Antibody substitutions at the surface of MbtH

The starting design is an antibody Fv modelled against the bacterial protein MbtH, its heavy chain (HC) lying along a helix and a neighbouring strand, its light chain (LC) reaching nearby loops and a second helix. All structures and binding effects here are computed, not measured.

Target: MSTSSSSSEAMYEVVVNQEGQYSIWPVIKALPQGWTKAGKQGSKEFCLEFVSEVWTDMRPLSLRARMESMQSS

Starting design: VH: QVQLVQSGAEVKKPGASVKVSCKASGYSFKEHLIHWVRQAPGQGLEWMGYIVPVIGNTKYHQNFKDRVTMTRDTSISTAYMELSRLRSDDTAVYYCARMTFLFDSAGIFDYWGQGTTVTVSS VL: DIVMSQSPSSLSASVGDRVTITCKSSQSIYDSGFNQNLLAWYQQKPGKSPKLLIYWASTRESGVPDRFSGSGSGTDFTLTISSLQPEDFATYYCQQSYDGWTFGQGTKLEIK

Co-folded model of the target and the binder:
Amino acid sequence: MSTSSSSSEAMYEVVVNQEGQYSIWPVIKALPQGWTKAGKQGSKEFCLEFVSEVWTDMRPLSLRARMESMQSS
Amino acid sequence: QVQLVQSGAEVKKPGASVKVSCKASGYSFKEHLIHWVRQAPGQGLEWMGYIVPVIGNTKYHQNFKDRVTMTRDTSISTAYMELSRLRSDDTAVYYCARMTFLFDSAGIFDYWGQGTTVTVSS
Amino acid sequence: DIVMSQSPSSLSASVGDRVTITCKSSQSIYDSGFNQNLLAWYQQKPGKSPKLLIYWASTRESGVPDRFSGSGSGTDFTLTISSLQPEDFATYYCQQSYDGWTFGQGTKLEIK
Repeated sequence: MSTSSSSSEAMYEVVVNQEGQYSIWPVIKALPQGWTKAGKQGSKEFCLEFVSEVWTDMRPLSLRARMESMQSS
Repeated sequence: QVQLVQSGAEVKKPGASVKVSCKASGYSFKEHLIHWVRQAPGQGLEWMGYIVPVIGNTKYHQNFKDRVTMTRDTSISTAYMELSRLRSDDTAVYYCARMTFLFDSAGIFDYWGQGTTVTVSS
Repeated sequence: DIVMSQSPSSLSASVGDRVTITCKSSQSIYDSGFNQNLLAWYQQKPGKSPKLLIYWASTRESGVPDRFSGSGSGTDFTLTISSLQPEDFATYYCQQSYDGWTFGQGTKLEIK
């Protein structure tokens, strides 16, 4: 039987915020404010694989919006 | 203990290519991004790009996108950076660096290779 | 690219001195998603690779002595060494990671 600390170190989930940014978070810890589950969990490697497939433009959404408005002038 | 060990110094002529290796140990290679940063003699640090070892995706700075190729071999935990059509102002020390992707430390370069000196001279 | 401007370019100081190095970004590097300023400080000694000191403007990396501290927000950032030691003579770089990765030009700290 694994201990709780052993379980928390082995299991992560992908989380996402309103800026479309992703991170990898231990499943045992409460989500940080402003972040929600992205629907994937597992090892760090599994989570990074998912994040790398979906988060191809790492610029925050608000930065992208500002850059688009500068172009439209 | 995390270690990034790079290949040895290279001397090249203008127009040639160079391929630098970066072998990782002490951590799971597929769990972190590898970035490449160079430093010309007496100058500051210049970011070149990164590779995602788990899937092989890359992102290159615009200044290098025509000439740089970053690859990896996960079976030997090694990342590679190849720079082609070398010119004298490519003379620099080339570093690989590991980036963490965890929430509480995302985007920092916590471990660096020892650097590879590339000299481009006619 | 976001330009990172360091000041001064070099300075001379004695062991025991308090030194301050500044770094200014061409735009805000506060990331509201992480609720952090995405600024790091690195130390580089001659012939060596950079070493991470501070990330998120003010968080000290593990194993970094307490005499190193970082502060600032938005566009203006400061690295402070409260009591300079002989091993602190090096070049210091700031780095932003909000929009790509760019480094300041460096500040060389020399023994007086």

Numbering is sequential along each chain. Antibody residues carry HC or LC, and unmarked residues are the target's. HC CDR1 and CDR2 follow the helix from Lys44 to Glu53, while HC CDR3 extends to Ser23, Ile24 and Trp25. LC CDR1 meets Asn17, Glu19, Gln21 and Trp35, and LC CDR3 rests on Pro60 and Leu63. Each variant is compared with the parent sequence, the best design so far.

1. HC Ile55 rests against Ser52 and Glu53. Does HC I55T leave affinity intact? Predicted affinity actually increases, and this variant becomes the parent sequence. The threonine touches Glu49 and hydrogen-bonds to Ser52, which also gains a bond from HC Asn57. A small hydroxyl side chain probably suits this polar stretch of helix.

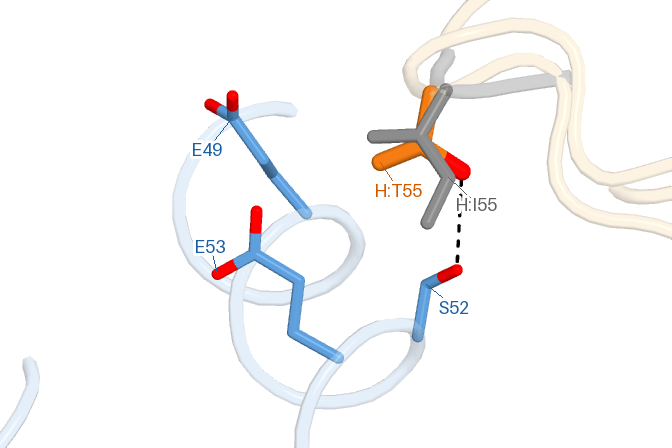
HC I55T beside Glu49, Ser52 and Glu53, with the old side chain gray, the new one orange and target residues blue. Only one of the repeated predictions is pictured each time, with dashes for its possible hydrogen bonds; the discussion ignores those that don't recur across predictions.

2. HC Glu31 touches Lys44 and Glu45, and LC Asp99 touches Arg59 and Leu63. Is it true that HC E31V/LC D99Y would impair recognition? Yes, predicted recognition suffers. Both replacements keep those neighbours, but the salt bridge from HC Lys30 to Glu45 disappears, as does HC Thr55's packing on Ser52. Either substitution could be responsible.

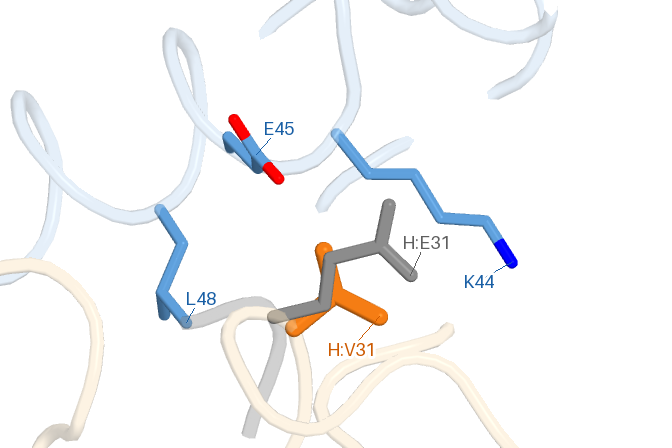
HC E31V with Lys44, Glu45 and Leu48.

3. Will the target be bound less tightly after HC E31W alone replaces that glutamate beside Lys44 and Glu45? Yes, far less tightly in the prediction. Tryptophan lies against Glu45, Leu48 and Glu49, while HC Lys30 loses Glu45 and HC Leu33 loses Leu48. The large ring seems to displace its neighbours from the helix.

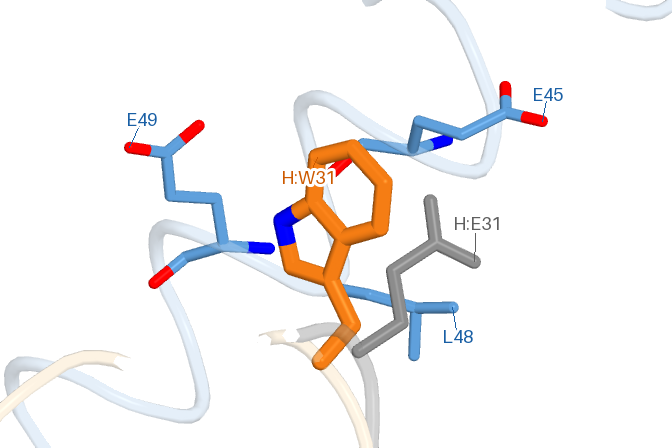
HC E31W near Glu45, Leu48 and Glu49, with the old binder laid onto the new pose.

4. HC Val52 contacts Leu48 and Ser52, and HC Phe103 contacts Ser23, Trp25 and Pro32. Does HC V52A/F103Y leave affinity intact? Yes, computed affinity is about the same, and the parent sequence stays. Alanine only grazes Ser52, while tyrosine sits against Trp25, Pro32 and Trp35 without the earlier backbone hydrogen bond to Ser23. Both may be tolerated, or their effects may cancel.

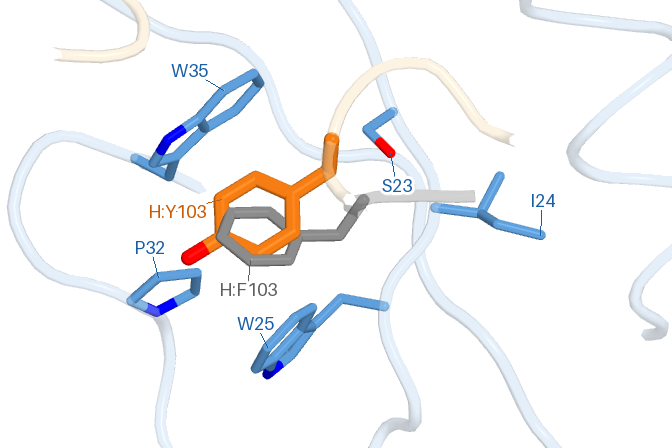
HC F103Y among Ser23, Trp25, Pro32 and Trp35.

5. HC Tyr50 leans on Met58. Would HC Y50K impair recognition? Yes, modelled recognition weakens. Lysine hardly reaches Met58, and HC Thr55 stops packing against Ser52. A flexible, charged side chain probably covers methionine less well than an aromatic ring.

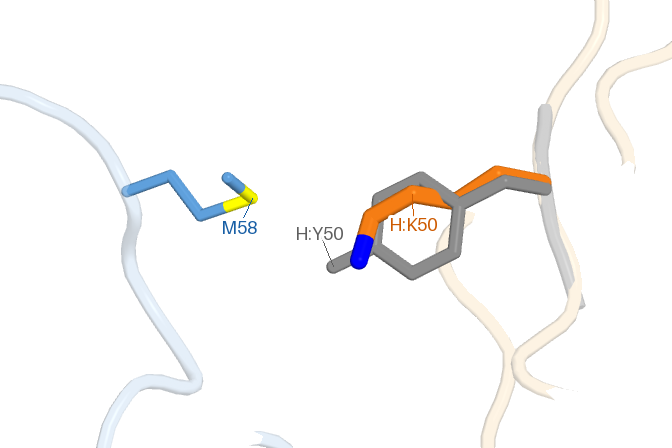
HC Y50K next to Met58.

6. HC Glu31 meets Lys44 and Glu45, while LC Phe34 covers Gln21 and Trp35. Will binding be looser after HC E31D/LC F34E? Yes, it is predicted to loosen. Aspartate keeps only Lys44, the new glutamate makes scant contact, and HC Phe101 loses Trp55. Lost aromatic packing is a plausible cause, though neither substitution is tested alone.

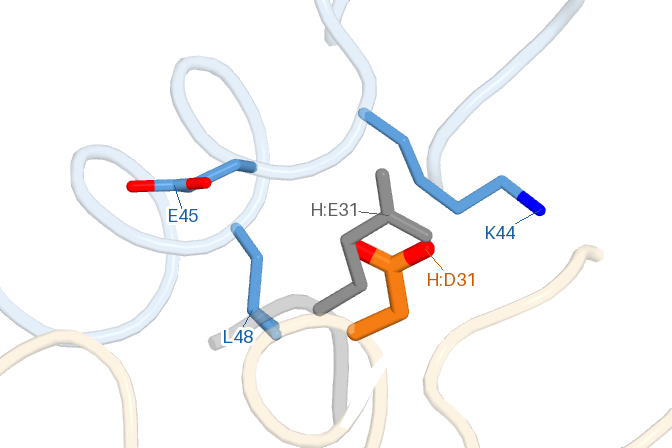
HC E31D beside Lys44, Glu45 and Leu48.

7. HC His32 brushes Leu48, and HC Val54 sits on Glu45, Leu48 and Glu49. Does HC H32W/V54R preserve affinity? No, predicted affinity drops sharply. Tryptophan packs against Leu48 and arginine forms salt bridges with Glu49 and Glu53, but HC Lys30 loses Glu45 and HC Glu31 loses Lys44. The added bulk may disturb the fit more than the charge pairs help.

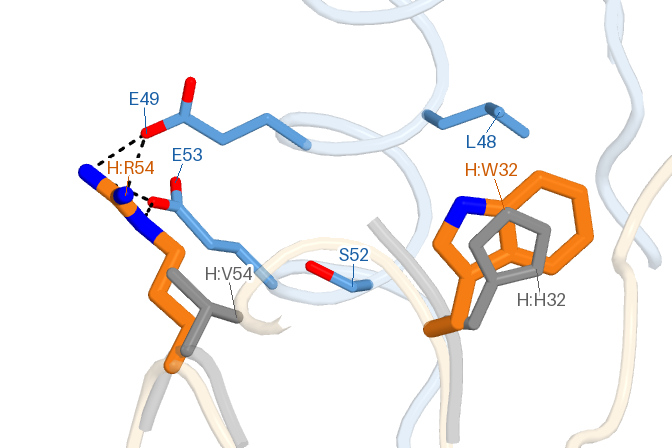
HC H32W/V54R near Leu48, Glu49 and Glu53, with the old binder laid onto the new pose.

8. HC aside, LC Gly33 hydrogen-bonds through its backbone to Asn17 and Trp35. Is it true that LC G33E would impair recognition? Yes, the predicted loss is large. The variant cannot be placed reliably on the target, so its contacts are unknown. This close backbone approach may need glycine's small size or flexibility.

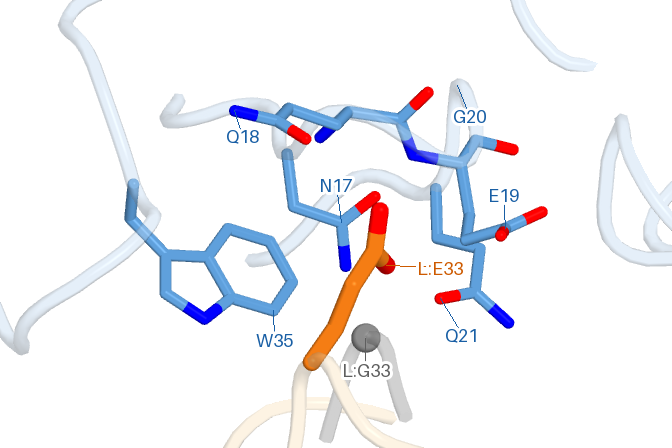
LC G33E laid onto the earlier design's pose, near Asn17, Glu19, Gln21 and Trp35.

9. Will the target be held less tightly after HC V52L lengthens the valine touching Leu48 and Ser52? Yes, computed binding is much weaker. Leucine retains only Ser52, HC Thr55 loses its hydrogen bond, and HC Lys30 and HC Leu33 lose packing on the helix. There appears to be little spare room here.

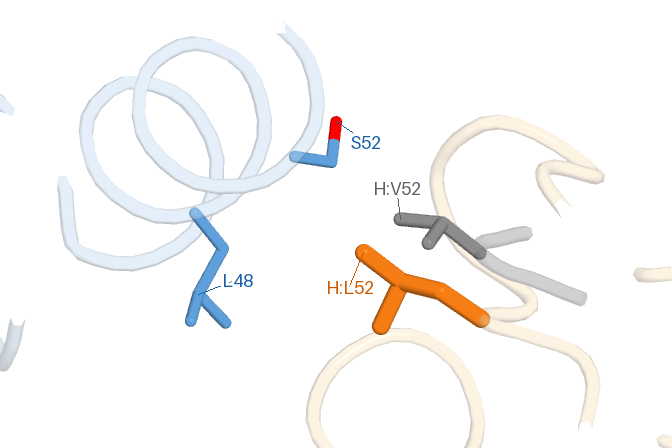
HC V52L with Leu48 and Ser52.

10. HC Phe101 nestles among Leu48, Val51, Trp55 and Met58. Does HC F101L leave affinity intact? Predicted affinity in fact rises, and the substitution joins the parent sequence. Leucine keeps Trp55 and makes a backbone-to-backbone hydrogen bond with Ile24. A smaller hydrophobic side chain may let the loop settle against the strand.

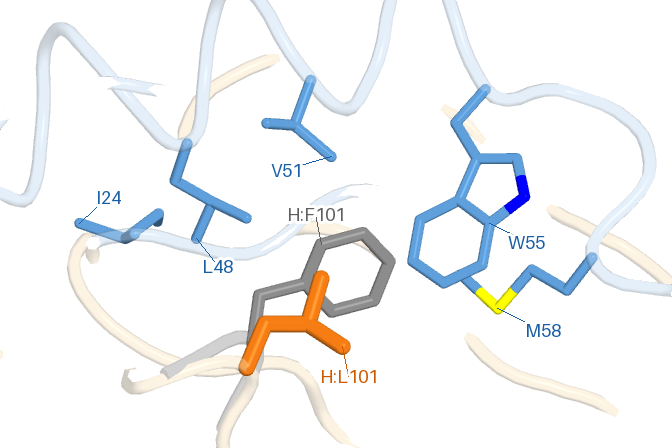
HC F101L among Ile24, Leu48, Val51, Trp55 and Met58.

11. HC Glu31 still touches Lys44 and Glu45. Would HC E31S impair recognition? No, modelled recognition stays about level, and the parent sequence is unchanged. Serine keeps Lys44. Glu45 loses its salt bridge with HC Lys30 but gains a hydrogen bond from HC Ser28, perhaps an even trade.

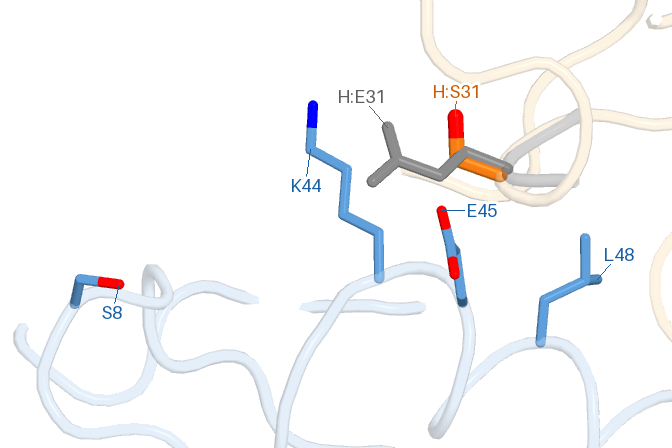
HC E31S beside Lys44, Glu45 and Leu48.

12. LC Tyr98 lies across Pro60 and Leu63. Will the target be bound less tightly after LC Y98A? Yes, far less tightly, as predicted from the structure. Alanine scarcely reaches either residue, and LC Trp101 loses Met58. The ring likely supplies nonpolar coverage that a methyl group cannot.

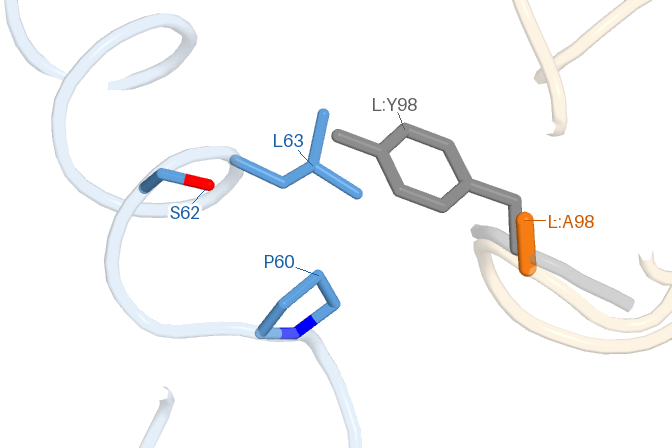
LC Y98A facing Pro60, Ser62 and Leu63.

13. HC Leu102 contacts Ile24 and Lys44. Does HC L102D preserve affinity? Yes, computed affinity is roughly unchanged, and the parent sequence stands. Aspartate forms a salt bridge with Lys44, and HC Leu101 adds Leu48 and Val51. These gains may just offset the packing given up.

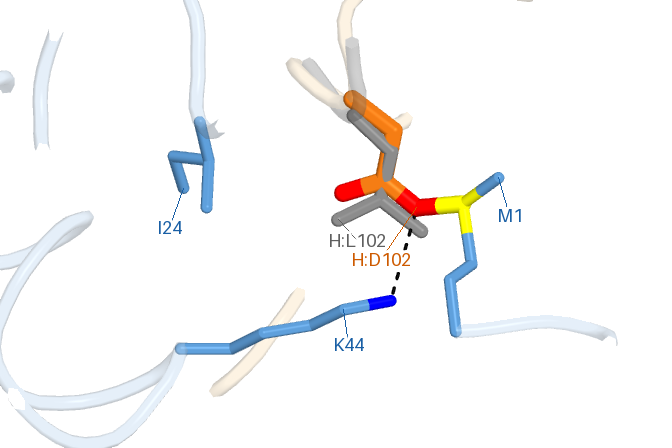
HC L102D with Ile24 and Lys44.

14. HC Val54 touches Glu45, Leu48 and Glu49, and HC Thr55 hydrogen-bonds to Ser52. Is it true that HC V54A/T55F would impair recognition? Yes, predicted recognition falls steeply. Alanine makes little contact, while phenylalanine spreads over Glu49, Ser52 and Glu53. Ser52 loses hydrogen bonds from HC positions 55 and 57, and HC Leu101 loses its bond to Ile24. Both substitutions may contribute.

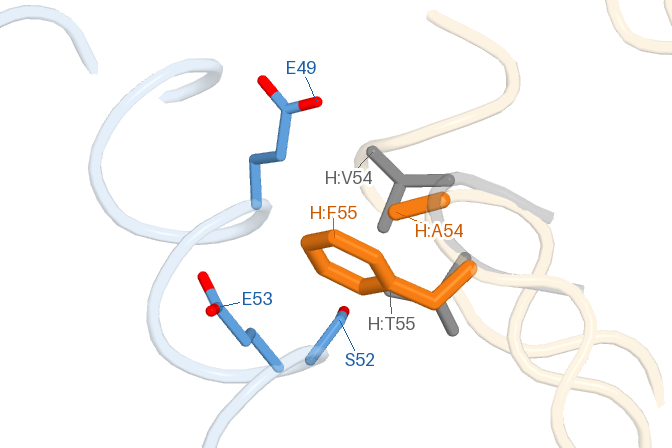
HC V54A/T55F near Glu49, Ser52 and Glu53, with the old binder laid onto the new pose.

15. With HC Val54 on Glu45, Leu48 and Glu49, and LC Tyr98 on Pro60 and Leu63, will HC V54S/LC Y98L loosen binding? Yes, modelled binding is much looser. Serine keeps only Glu49, leucine retains both of tyrosine's partners, and HC Leu101 loses Trp55. Thinner packing at either site could explain the result.

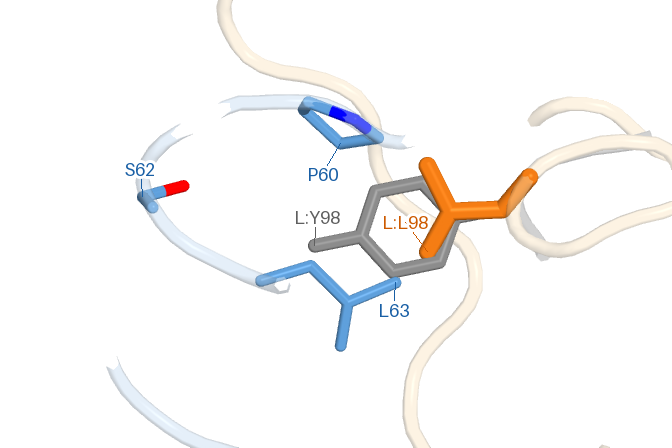
LC Y98L beside Pro60, Ser62 and Leu63.

16. HC Ser28 has no consistent target contact, whereas LC Phe34 rests on Gln21 and Trp35. Does HC S28T/LC F34L leave affinity intact? No, predicted affinity drops. Threonine also finds no lasting partner, leucine keeps only Trp35, and HC Leu101 loses Ile24 and Trp55. The missing ring is a likely cause, but the pairing leaves that open.

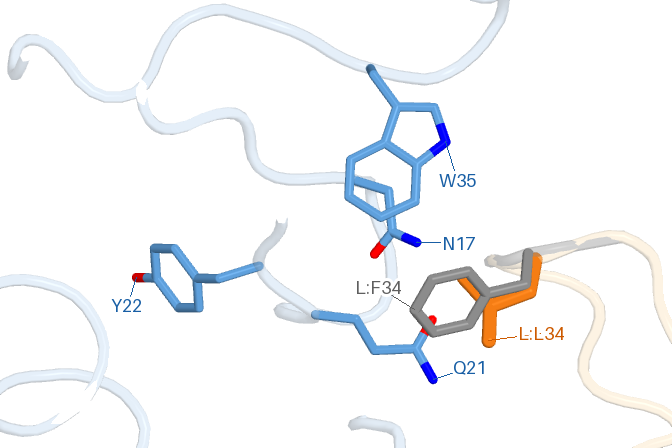
LC F34L among Asn17, Gln21, Tyr22 and Trp35.

17. HC Glu31 touches Lys44 and Glu45, and HC Leu102 touches Ile24 and Lys44. Would HC E31S/L102D impair recognition? No, predicted recognition improves, and both substitutions enter the parent sequence. Serine only skims the helix, aspartate forms a salt bridge with Lys44, and HC Leu101 gains Leu48 and Val51. Each substitution alone is about neutral, so perhaps removing the glutamate leaves Lys44 freer to pair with the aspartate.

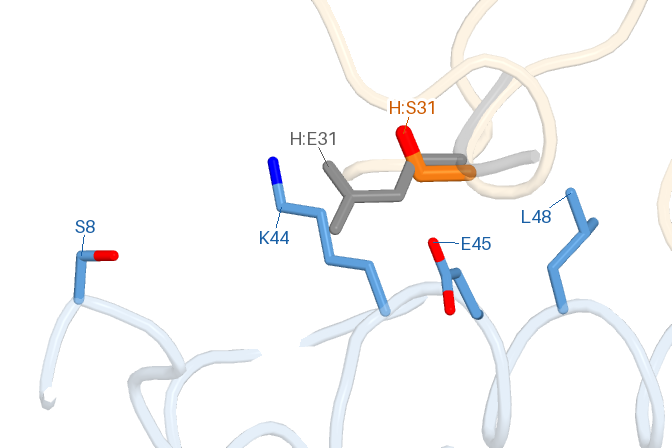
HC E31S with Lys44, Glu45 and Leu48.

18. HC Ser31 lightly touches Lys44, Glu45 and Leu48, and LC Asp99 contacts Arg59 and Leu63. Will the target be held less tightly after HC S31I/LC D99Q? Yes, computed binding weakens greatly. Isoleucine presses on Lys44 and Glu45, and glutamine trades Arg59 for Met67. HC Asn57 and HC Leu101 lose hydrogen bonds to the target's backbone. Crowding at the helix or lost charge near Arg59 could be responsible.

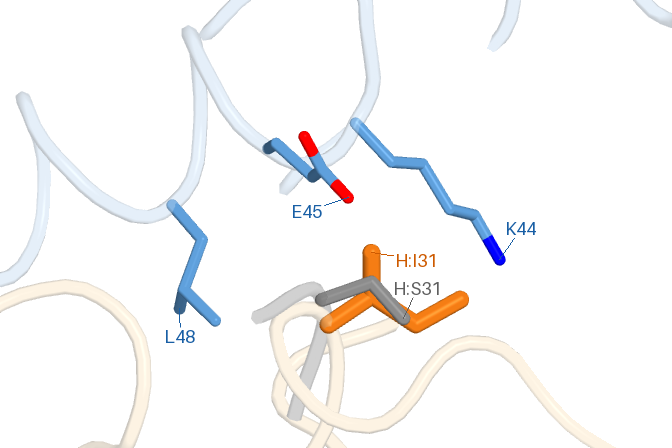
HC S31I facing Lys44, Glu45 and Leu48.

The best design overall is variant 17, which carries HC E31S/I55T/F101L/L102D. It is predicted to bind far better than the start, and its interface is modelled with confidence.

Final design: VH: QVQLVQSGAEVKKPGASVKVSCKASGYSFKSHLIHWVRQAPGQGLEWMGYIVPVTGNTKYHQNFKDRVTMTRDTSISTAYMELSRLRSDDTAVYYCARMTLDFDSAGIFDYWGQGTTVTVSS VL: DIVMSQSPSSLSASVGDRVTITCKSSQSIYDSGFNQNLLAWYQQKPGKSPKLLIYWASTRESGVPDRFSGSGSGTDFTLTISSLQPEDFATYYCQQSYDGWTFGQGTKLEIK

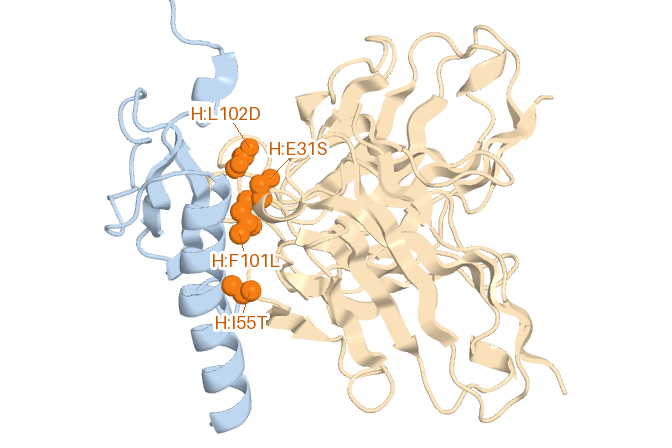
The final complex, with the target pale blue, the binder pale orange and side chains that differ from the start as orange spheres.

What does MbtH want from a binder? Along the Lys44 to Glu53 helix, the predictions favor compact side chains: valines at HC 52 and 54 against Leu48, and threonine at HC 55 joining HC Asn57 in hydrogen bonds to Ser52. They favor leucine at HC 101, which reaches Leu48, Val51 and Trp55 while its backbone pairs with Ile24. Aspartate at HC 102 engages Lys44 and helps when accompanied by serine at HC 31.

Elsewhere the predictions favor aromatic rings: HC Tyr50 on Met58, LC Tyr98 on Pro60 and Leu63, and, less certainly, LC Phe34 on Gln21 and Trp35. HC Phe103 covers Trp25, Pro32 and Trp35, and LC 33 is best left as glycine. The changes to avoid are extra bulk along the helix, even when it offers new salt bridges, and small or charged replacements for the rings.